# Reading an antibody interface with a Pectobacterium plasmid stabilization protein

The starting design is an antibody Fv modelled against strands and loops of a plasmid stabilization protein from Pectobacterium.

Target sequence: MSSCKKSEAGRERPPDKIKLTPLAQRDLEAIYLYGLQHFNEESANTYLETIEHAFSAIRHNKIGIERKELGPGLYSFPVARHTLFFLYETDSVIVVRILHQSQGIVRHLKWL

Starting design: VH: QVQLQESGPGLVKPSETLSLTCTVSGFSVSDYDWHWVRQAPGKGLEWLGVIYSDGETNYNTPFTSRLTISVDTSKNQFSLKLSSVTAADTAVYYCARFYKLAIDHWGQGTLVTVSS VL: EIVLTQSPDFQSVTPKEKVTITCRASQSVSFLLHWYQQKPDQSPKLLIKHADNLASGIPSRFSGSGSGTDFTLTINSLEAEDAATYYCQQSPLLPHTFGQGTKLEIK

A model of the two together, with the target as the first chain:
């Protein structure tokens, strides 16, 4: 039982405060795969941990930039070479995309 | 309080264009994504399309050649036009707000009957 | 296109009983599955968003669960006013699709 989900304690990290849409999950997986292919496992793991740290940080309200021009209720937060795009809900933060800063933002944010 | 109200002719002749308007109260129409959904009598719900806050649209595949969704920001309204209608287009038409990945508000619906 | 299949299509139930309605998606929608209630001659009303998040003003006897492809709406102690048709709906993929509906009647 490994993962960002296992321990610190040997158990799955609960997703009830951070939720990833299917596209955000695929973005995260692609980021990790890129790291494995172009660097090494240690670098890929370290980069993933950096992104996961940012997930914890965005749980605080208004830590990112509100991006009304990109979508209703949408916020962004830069992390390393990527930008998180997310929504605030009552009891959770929903990550909708994780895009490399060189990507065309408008084309990739039409998740609907 | 948010209110969405559909309006338009309740009767449309076959082959003509069905035209409906949704008047939005309590929000600026330019701040959200807006959907049209319909329900044929006694049937389930069918998503027709969306207009995003930036003015882009996406239409359900069966309607791509016949459907136009547009916004009039000066009147705080968005609209639907469905061309070349047949009896199969008889339905209650709903406008709806899409926010944070869900439809959270619906209009009260308006019945449109396609008949000679 | 994601097909949502509800079960059952119809159910006649006694007040105060527990009711469960299921929705199965043809491919994963993660947590992005929503439940609507439609009473006769009314528009749909949001009950549950994001699989398990109760909408504002909805009684606590309603709850939702599930992720991926299998979702459940539960009414823990049915009230007469709960006679309605219930729809699930998915939002991660276009076109947005609805389940075929589950009609609940009160005995």
């Amino acid at each position: 039982m490994s993962s960002c989900k296992k321990s610190e304690a040997g158990r799955e990290r609960p997703p009830d405060k951070i939720k990833l849409t299917p596209l955000a999950q695929r973005d995260l997986e692609a980021i990790y795969l890129y790291g494995l292919q172009h660097f090494n496992e240690e670098s890929a793991n370290t980069y993933l941990e950096t992104i996961e740290h940012a997930f914890s940080a965005i749980r605080h309200n208004k830590i990112g930039i509100e991006r009304k021009e990109l979508g209703p209720g949408l916020y962004s937060f830069p992390v390393a070479r990527h930008t998180l795009f997310f929504l605030y809900e009552t009891d959770s933060v929903i990550v909708v995309r994780i895009l490399h800063q060189s990507q065309g933002i408008v084309r990739h944010l039409k998740w609907l | 309080q948010v209110q969405l109200q559909e309006s338009g002719p309740g009767l449309v002749k076959p082959s003509e264009t069905l035209s409906l308007t949704c008047t939005v109260s309590g929000f600026s129409v330019s701040d959200y994504d807006w959907h049209w959904v319909r329900q044929a009598p006694g049937k389930g719900l069918e998503w027709l399309g969306v207009i995003y806050s930036d003015g882009e649209t996406n239409y359900n595949t069966p309607f791509t050649s016949r459907l136009t969704i547009s916004v009039d920001t000066s009147k705080n309204q968005f609209s639907l036009k469905l061309s070349s209608v047949t009896a199969a287009d008889t339905a209650v038409y709903y406008c709806a707000r899409f926010y944070k990945l869900a439809i959270d508000h619906w209009g009260q619906g308006t019945l449109v009957t396609v008949s000679s | 296109e994601i097909v949502l299949t509800q079960s059952p299509d119809f159910q006649s139930v006694t007040p105060k009983e527990k009711v469960t309605i299921t929705c199965r998606a043809s491919q994963s929608v993660s947590f992005l599955l929503h439940w609507y209630q439609q009473k006769p001659d009314q528009s749909p009303k949001l009950l549950i968003k994001h699989a398990d998040n109760l909408a504002s003003g909805i009684p606590s006897r309603f709850s939702g669960s599930g992720s991926g492809t299998d979702f459940t709406l539960t009414i823990n102690s049915l009230e007469a006013e709960d006679a309605a048709t219930y729809y699930c709906q998915q939002s991660p993929l276009l076109p947005h699709t609805f389940g075929q509906g589950t009609k609940l009647e009160i005995k």

All structures and effects on binding here are computed, not measured. Binder residues carry H: (heavy) or L: (light) and are numbered sequentially along each chain; target residues have no prefix.

The heavy chain meets P72, the stretch from L87 to E89, and the target's tail from K110 to L112. The light chain covers T21, P22 and I94, reaches L112, and forms salt bridges with K19 and E89. Each variant is built on and compared with the template, the best design so far, and replaces it only if predicted to be better.

## L:S91W

Problem: After L:S91W, does the antibody bind more or less avidly?

Solution: Far less avidly, by prediction. L:S91 in CDR-L3 only grazes L112, and the variant has no reliable pose. Tryptophan may be too large here.

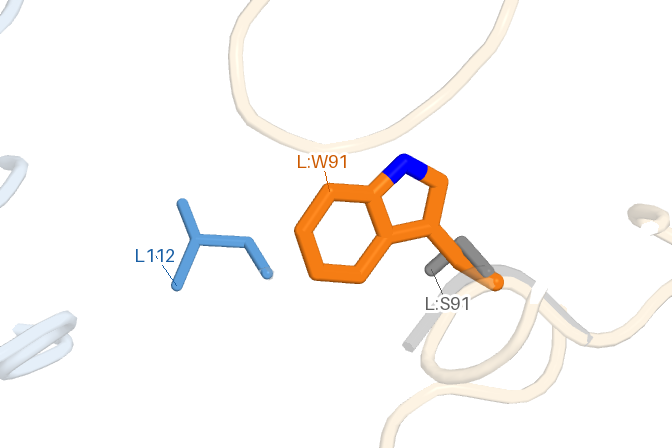
L:S91W beside L112, with the old side chain gray, the new one orange and the target blue. These views use one predicted model apiece and draw its polar contacts as dashes; the discussion ignores those that don't recur across predictions.

## L:P92L

Problem: Which direction does binding move with L:P92L?

Solution: Downward in the prediction. L:P92 in CDR-L3 rests against P22. The leucine variant cannot be placed confidently, leaving the cause unclear.

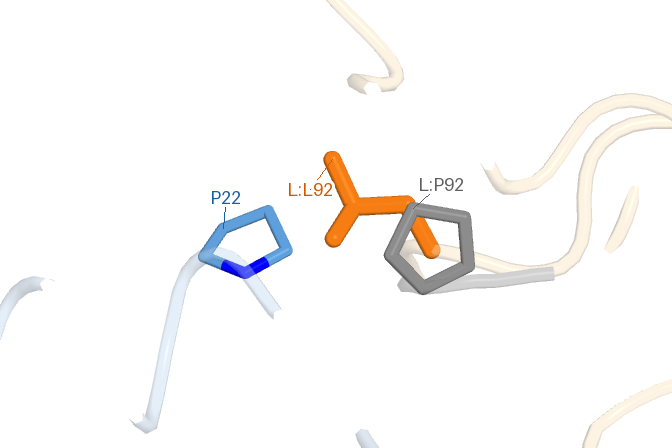
L:P92L beside P22.

## L:D52Y

Problem: What is the expected outcome of L:D52Y?

Solution: Binding is expected to be much impaired. L:D52 in CDR-L2 forms a salt bridge with K19. No dependable pose emerges, but neutral tyrosine cannot keep that charge pairing, a plausible cause.

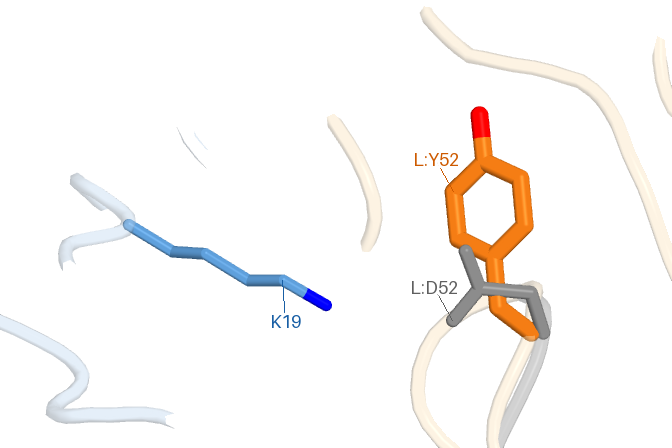
L:D52Y near K19, overlaid on the template's pose.

## H:D33N and L:D52K

Problem: Do H:D33N and L:D52K reduce binding?

Solution: Yes, predicted binding falls sharply. In the template, H:D33 in CDR-H1 touches P72 and L:D52 pairs with K19; the variant's placement is uncertain. The new lysine may repel K19, though neither mutation is isolated.

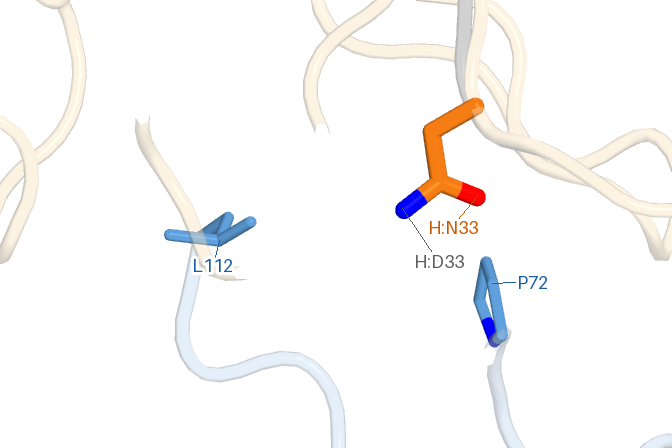
H:D33N near P72 and L112, overlaid on the template's pose.

## L:L32Y

Problem: Is the L:L32Y variant predicted to be the better binder?

Solution: No, predicted far worse. L:L32 in CDR-L1 lies against T21. A larger, rigid ring might crowd this spot, but there is no trustworthy pose to confirm it.

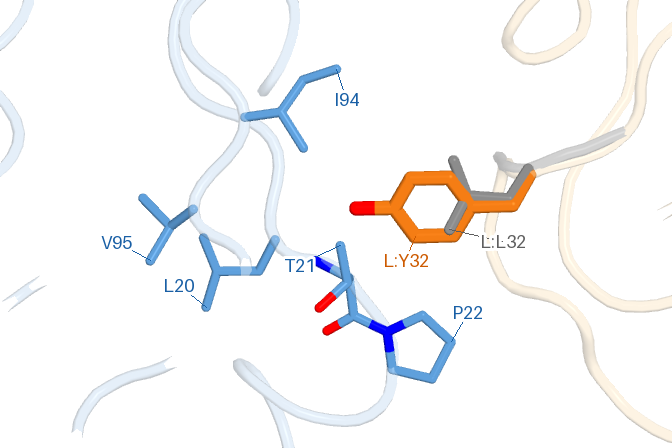
L:L32Y near T21, P22 and I94, overlaid on the template's pose.

## L:F31L

Problem: Does L:F31L give the target a stronger partner?

Solution: No, a much weaker one is predicted. L:F31 in CDR-L1 packs against K19 and I94. Leucine stays hydrophobic but yields no settled pose, suggesting that the broad phenyl ring matters.

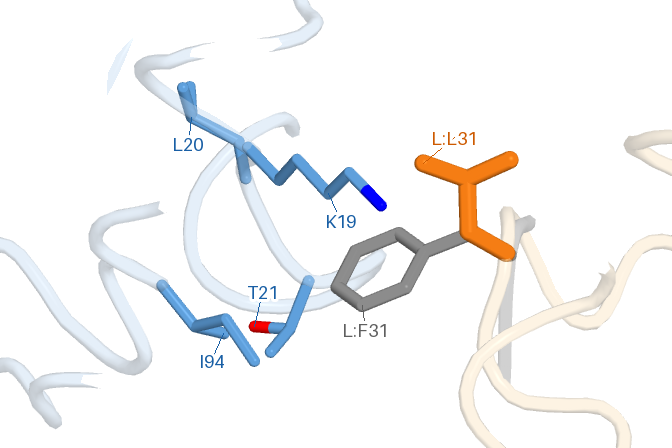
L:F31L near K19, L20, T21 and I94, overlaid on the template's pose.

## H:F98W and H:K100N

Problem: After H:F98W and H:K100N, is binding more or less avid?

Solution: Less avid, as computed. In CDR-H3, H:F98 rests on L112, while H:K100 lies along L87 and E89 and hydrogen-bonds to the Y88 backbone. Tryptophan might crowd the tail, or asparagine fall short of the strand; the uncertain pose cannot distinguish these.

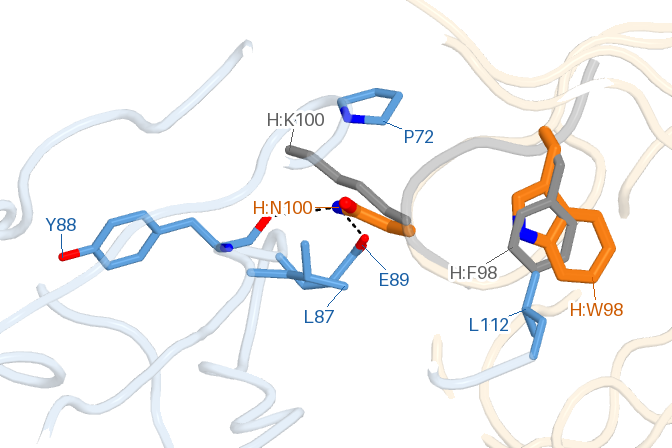
H:K100N and H:F98W near P72, L87, Y88, E89 and L112.

## H:L101S and L:K49R

Problem: Which way does binding move with H:L101S and L:K49R?

Solution: Steeply downward, as modelled. H:L101 in CDR-H3 nestles among L87, W111 and L112, while framework L:K49 pairs with E89. Small, polar serine may leave that hydrophobic patch uncovered, but the pose is uncertain and arginine could contribute.

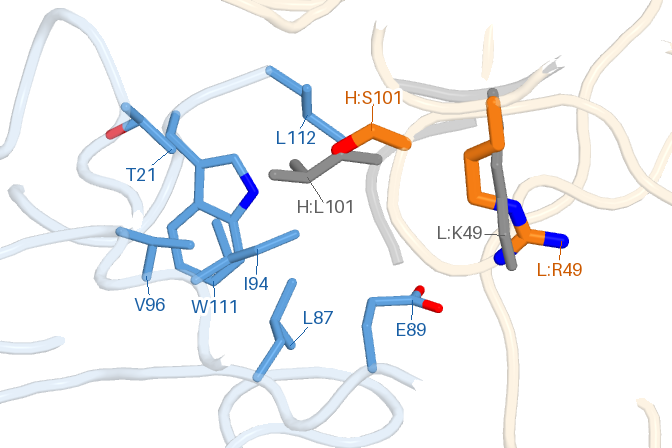
H:L101S and L:K49R near L87, E89, W111 and L112, overlaid on the template's pose.

## L:L93T and L:H96A

Problem: What is the expected outcome of L:L93T with L:H96A?

Solution: Binding is expected to improve, and this variant becomes the template. In CDR-L3, L:L93 has no lasting target contact and L:H96 only brushes L112; neither replacement touches the target steadily. Elsewhere, L:F31 gains T21, while H:Y52 loses its hydrogen bond to the L112 backbone and H:L101 its packing against L112. These contacts do not readily explain the gain.

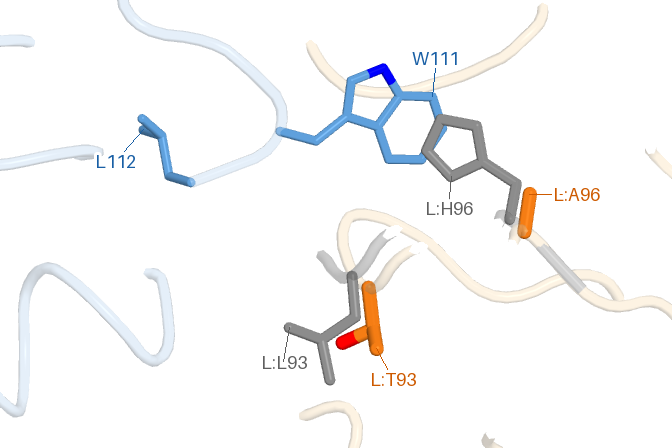
L:H96A and L:L93T with W111 and L112.

## L:P92L alongside L:T93 and L:A96

Problem: On this template, does L:P92L reduce binding?

Solution: No, it increases predicted binding and is carried forward. Here L:P92 merely grazes W111, whereas leucine packs against P22. H:Y52 regains its bond to L112, H:K100 settles against Y88, and L:H50 gains a backbone hydrogen bond with K19. The same mutation fares worse on the starting design, so its value appears to depend on its loop neighbours.

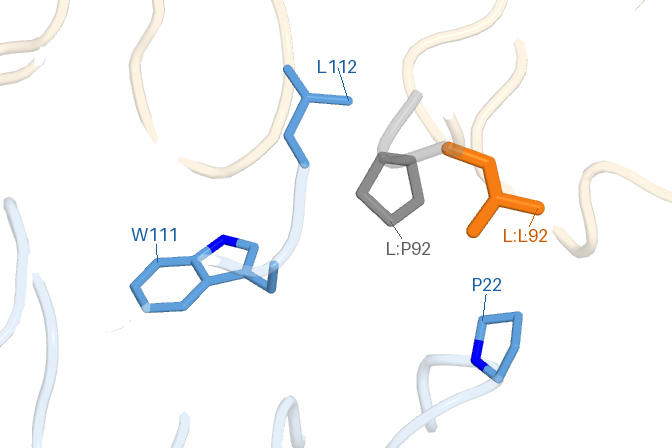
L:P92L near P22, W111 and L112.

## H:D33N and H:Y52K

Problem: Is the variant with H:D33N and H:Y52K predicted to be the better binder?

Solution: No, predicted comparable, so the template stays. H:D33 skims P72 and H108, while asparagine hydrogen-bonds to the L112 backbone. In CDR-H2, H:Y52 bonds to that backbone and lies against K110; lysine simply packs against L112. H:Y32 also gains P72 as H:D54 loses H108. The exchanges may cancel.

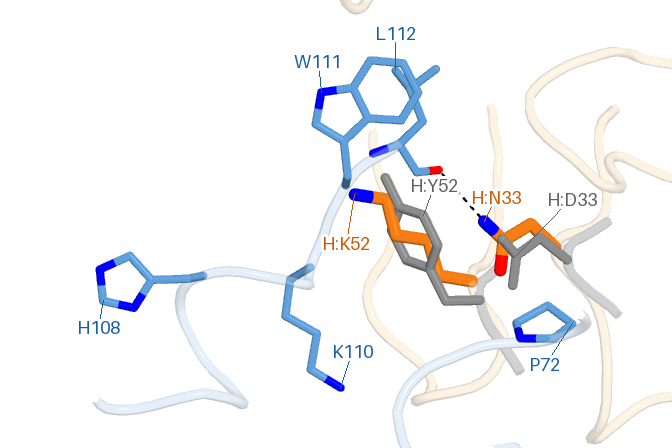
H:Y52K and H:D33N near P72, H108, K110 and L112.

## L:F31V

Problem: Does L:F31V give the target a stronger partner?

Solution: No, a far weaker one by prediction. L:F31 now spans K19, L20, T21 and I94. The variant has no reliable placement, and valine, even smaller than leucine, probably cannot cover that surface.

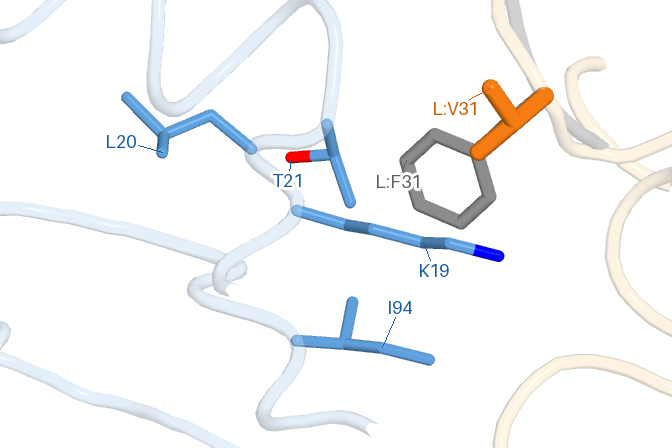
L:F31V near K19, L20, T21 and I94, overlaid on the template's pose.

## H:Y99T and H:K100R

Problem: After H:Y99T and H:K100R, does the antibody bind more or less avidly?

Solution: Much less avidly, as computed. H:Y99 in CDR-H3 covers P72 and G73, whereas threonine hardly reaches P72. Arginine keeps H:K100's bond to the Y88 backbone and forms a salt bridge with E89, but loses the packing along L87 to E89. Lost packing at either position may outweigh both that bridge and H:Y32's added contact with P72.

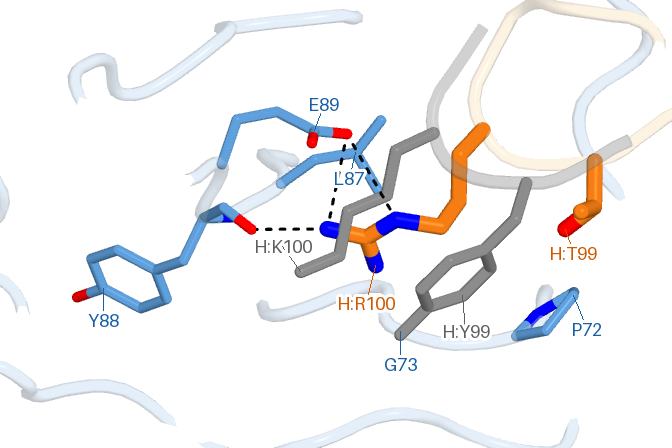
H:K100R and H:Y99T near P72, G73, L87, Y88 and E89.

## L:N53T and L:L94I

Problem: Which direction does binding move with L:N53T and L:L94I?

Solution: Upward in the prediction, and both join the template. L:N53 in CDR-L2 brushes K19, D91 and S92; threonine brushes only K19. In CDR-L3, isoleucine lies against L112 as leucine does. Elsewhere, H:S53 gains packing against P72. The β-branched side chains may subtly adjust the fit, but the contacts single out neither mutation.

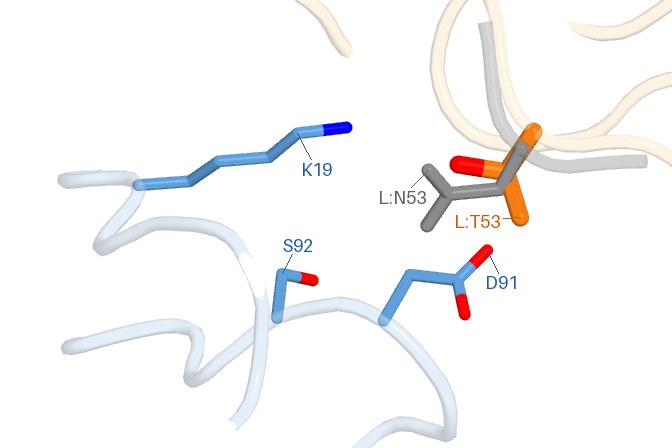
L:N53T near K19, D91 and S92.

## L:F31H and L:S91M

Problem: What is the expected outcome of L:F31H with L:S91M?

Solution: Binding is expected to be severely impaired. L:F31 covers K19 to T21 and I94, and L:S91 lightly touches W111 and L112. The variant cannot be placed reliably. Histidine may be too polar, methionine too long, or both.

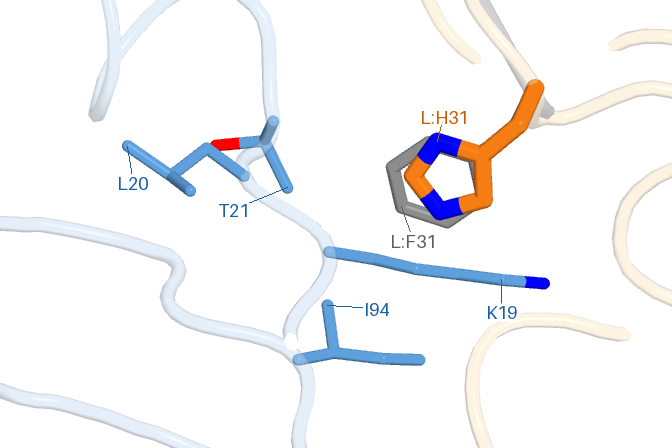
L:F31H near K19, L20, T21 and I94, overlaid on the template's pose.

## H:S53Y and L:F31L

Problem: Do H:S53Y and L:F31L reduce binding?

Solution: Yes, modelled binding drops greatly, with no settled pose. H:S53 in CDR-H2 sits against P72 and hydrogen-bonds to H108, an arrangement tyrosine could disrupt. However, L:F31L removes the ring over K19 and I94 and fares badly alone on the starting design, so it could account for the drop.

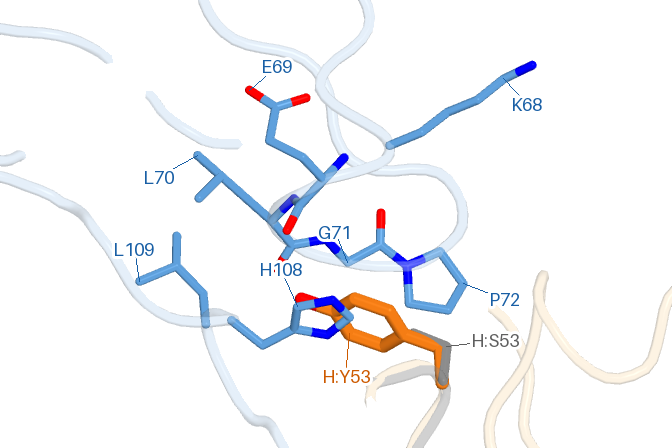
H:S53Y near P72 and H108, overlaid on the template's pose.

## L:S91F

Problem: Is the L:S91F variant predicted to be the better binder?

Solution: No, predicted far worse. Serine skims W111 and L112. Phenylalanine packs against L112, but L:I94 loses its own contact there. As with tryptophan and possibly methionine, bulk here seems to disturb the seating of the target's tail.

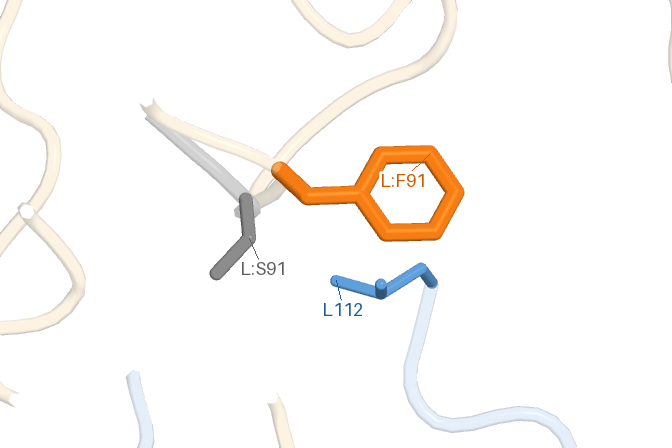
L:S91F beside L112.

## H:Y52H and L:D52Y

Problem: Do H:Y52H and L:D52Y give the target a stronger partner?

Solution: No, a much weaker one is predicted. Histidine keeps H:Y52's contact with K110 but not L112; nearby, H:S53 loses P72 and H108, and H:D54 loses H108. L:D52's salt bridges with K17 and K19 give way to tyrosine packing against and hydrogen-bonding to K19. The lost charge is a likely contributor, since L:D52Y alone also fares badly on the starting design.

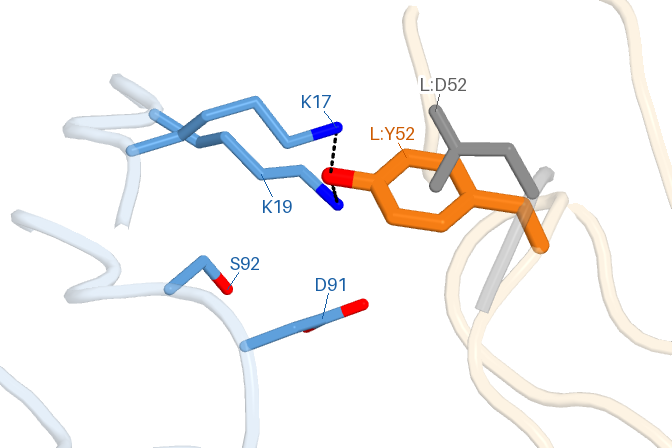
L:D52Y near K17, K19, D91 and S92.

## What this target wants from a binder

The best design carries L:N53T, L:P92L, L:L93T, L:L94I and L:H96A. It is predicted to bind far better than the start, with a confidently modelled interface.

Final design: VH: QVQLQESGPGLVKPSETLSLTCTVSGFSVSDYDWHWVRQAPGKGLEWLGVIYSDGETNYNTPFTSRLTISVDTSKNQFSLKLSSVTAADTAVYYCARFYKLAIDHWGQGTLVTVSS VL: EIVLTQSPDFQSVTPKEKVTITCRASQSVSFLLHWYQQKPDQSPKLLIKHADTLASGIPSRFSGSGSGTDFTLTINSLEAEDAATYYCQQSLTIPATFGQGTKLEIK

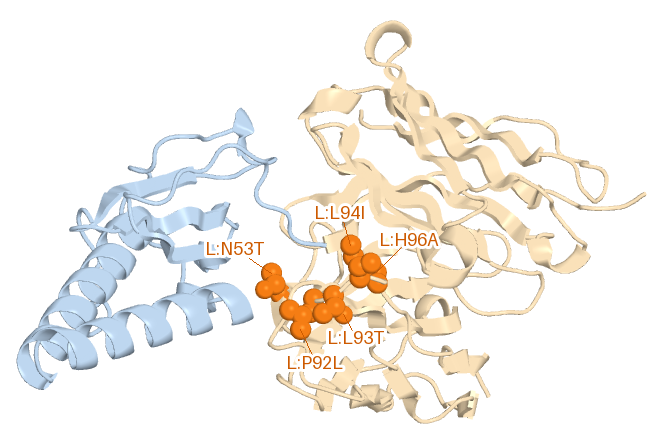
The final complex, with the target pale blue, the binder pale orange and side chains that differ from the start as orange spheres.

The predictions favor phenylalanine at L:31, spread over K19 to T21 and I94, and a negative charge at L:52, facing K17 and K19. They favor small serine at L:91, which probably leaves room for L112 among H:H35, H:Y52, H:F98, L:I94 and L:A96. Leucine at L:92 reaches P22, but is favored only with L:T93 and L:A96 in place.

On evidence from paired mutations, they also favor keeping CDR-H3 intact: aromatic H:Y99 over P72 and G73, long H:K100 reaching Y88 and E89, and hydrophobic H:L101 against L87, I94 and W111. Salt bridges from L:K49 to E89 and H:D54 to K110 round out the modelled interface.

They disfavor smaller or more polar residues at L:31, tyrosine or lysine at L:52, and added bulk at L:32 or L:91.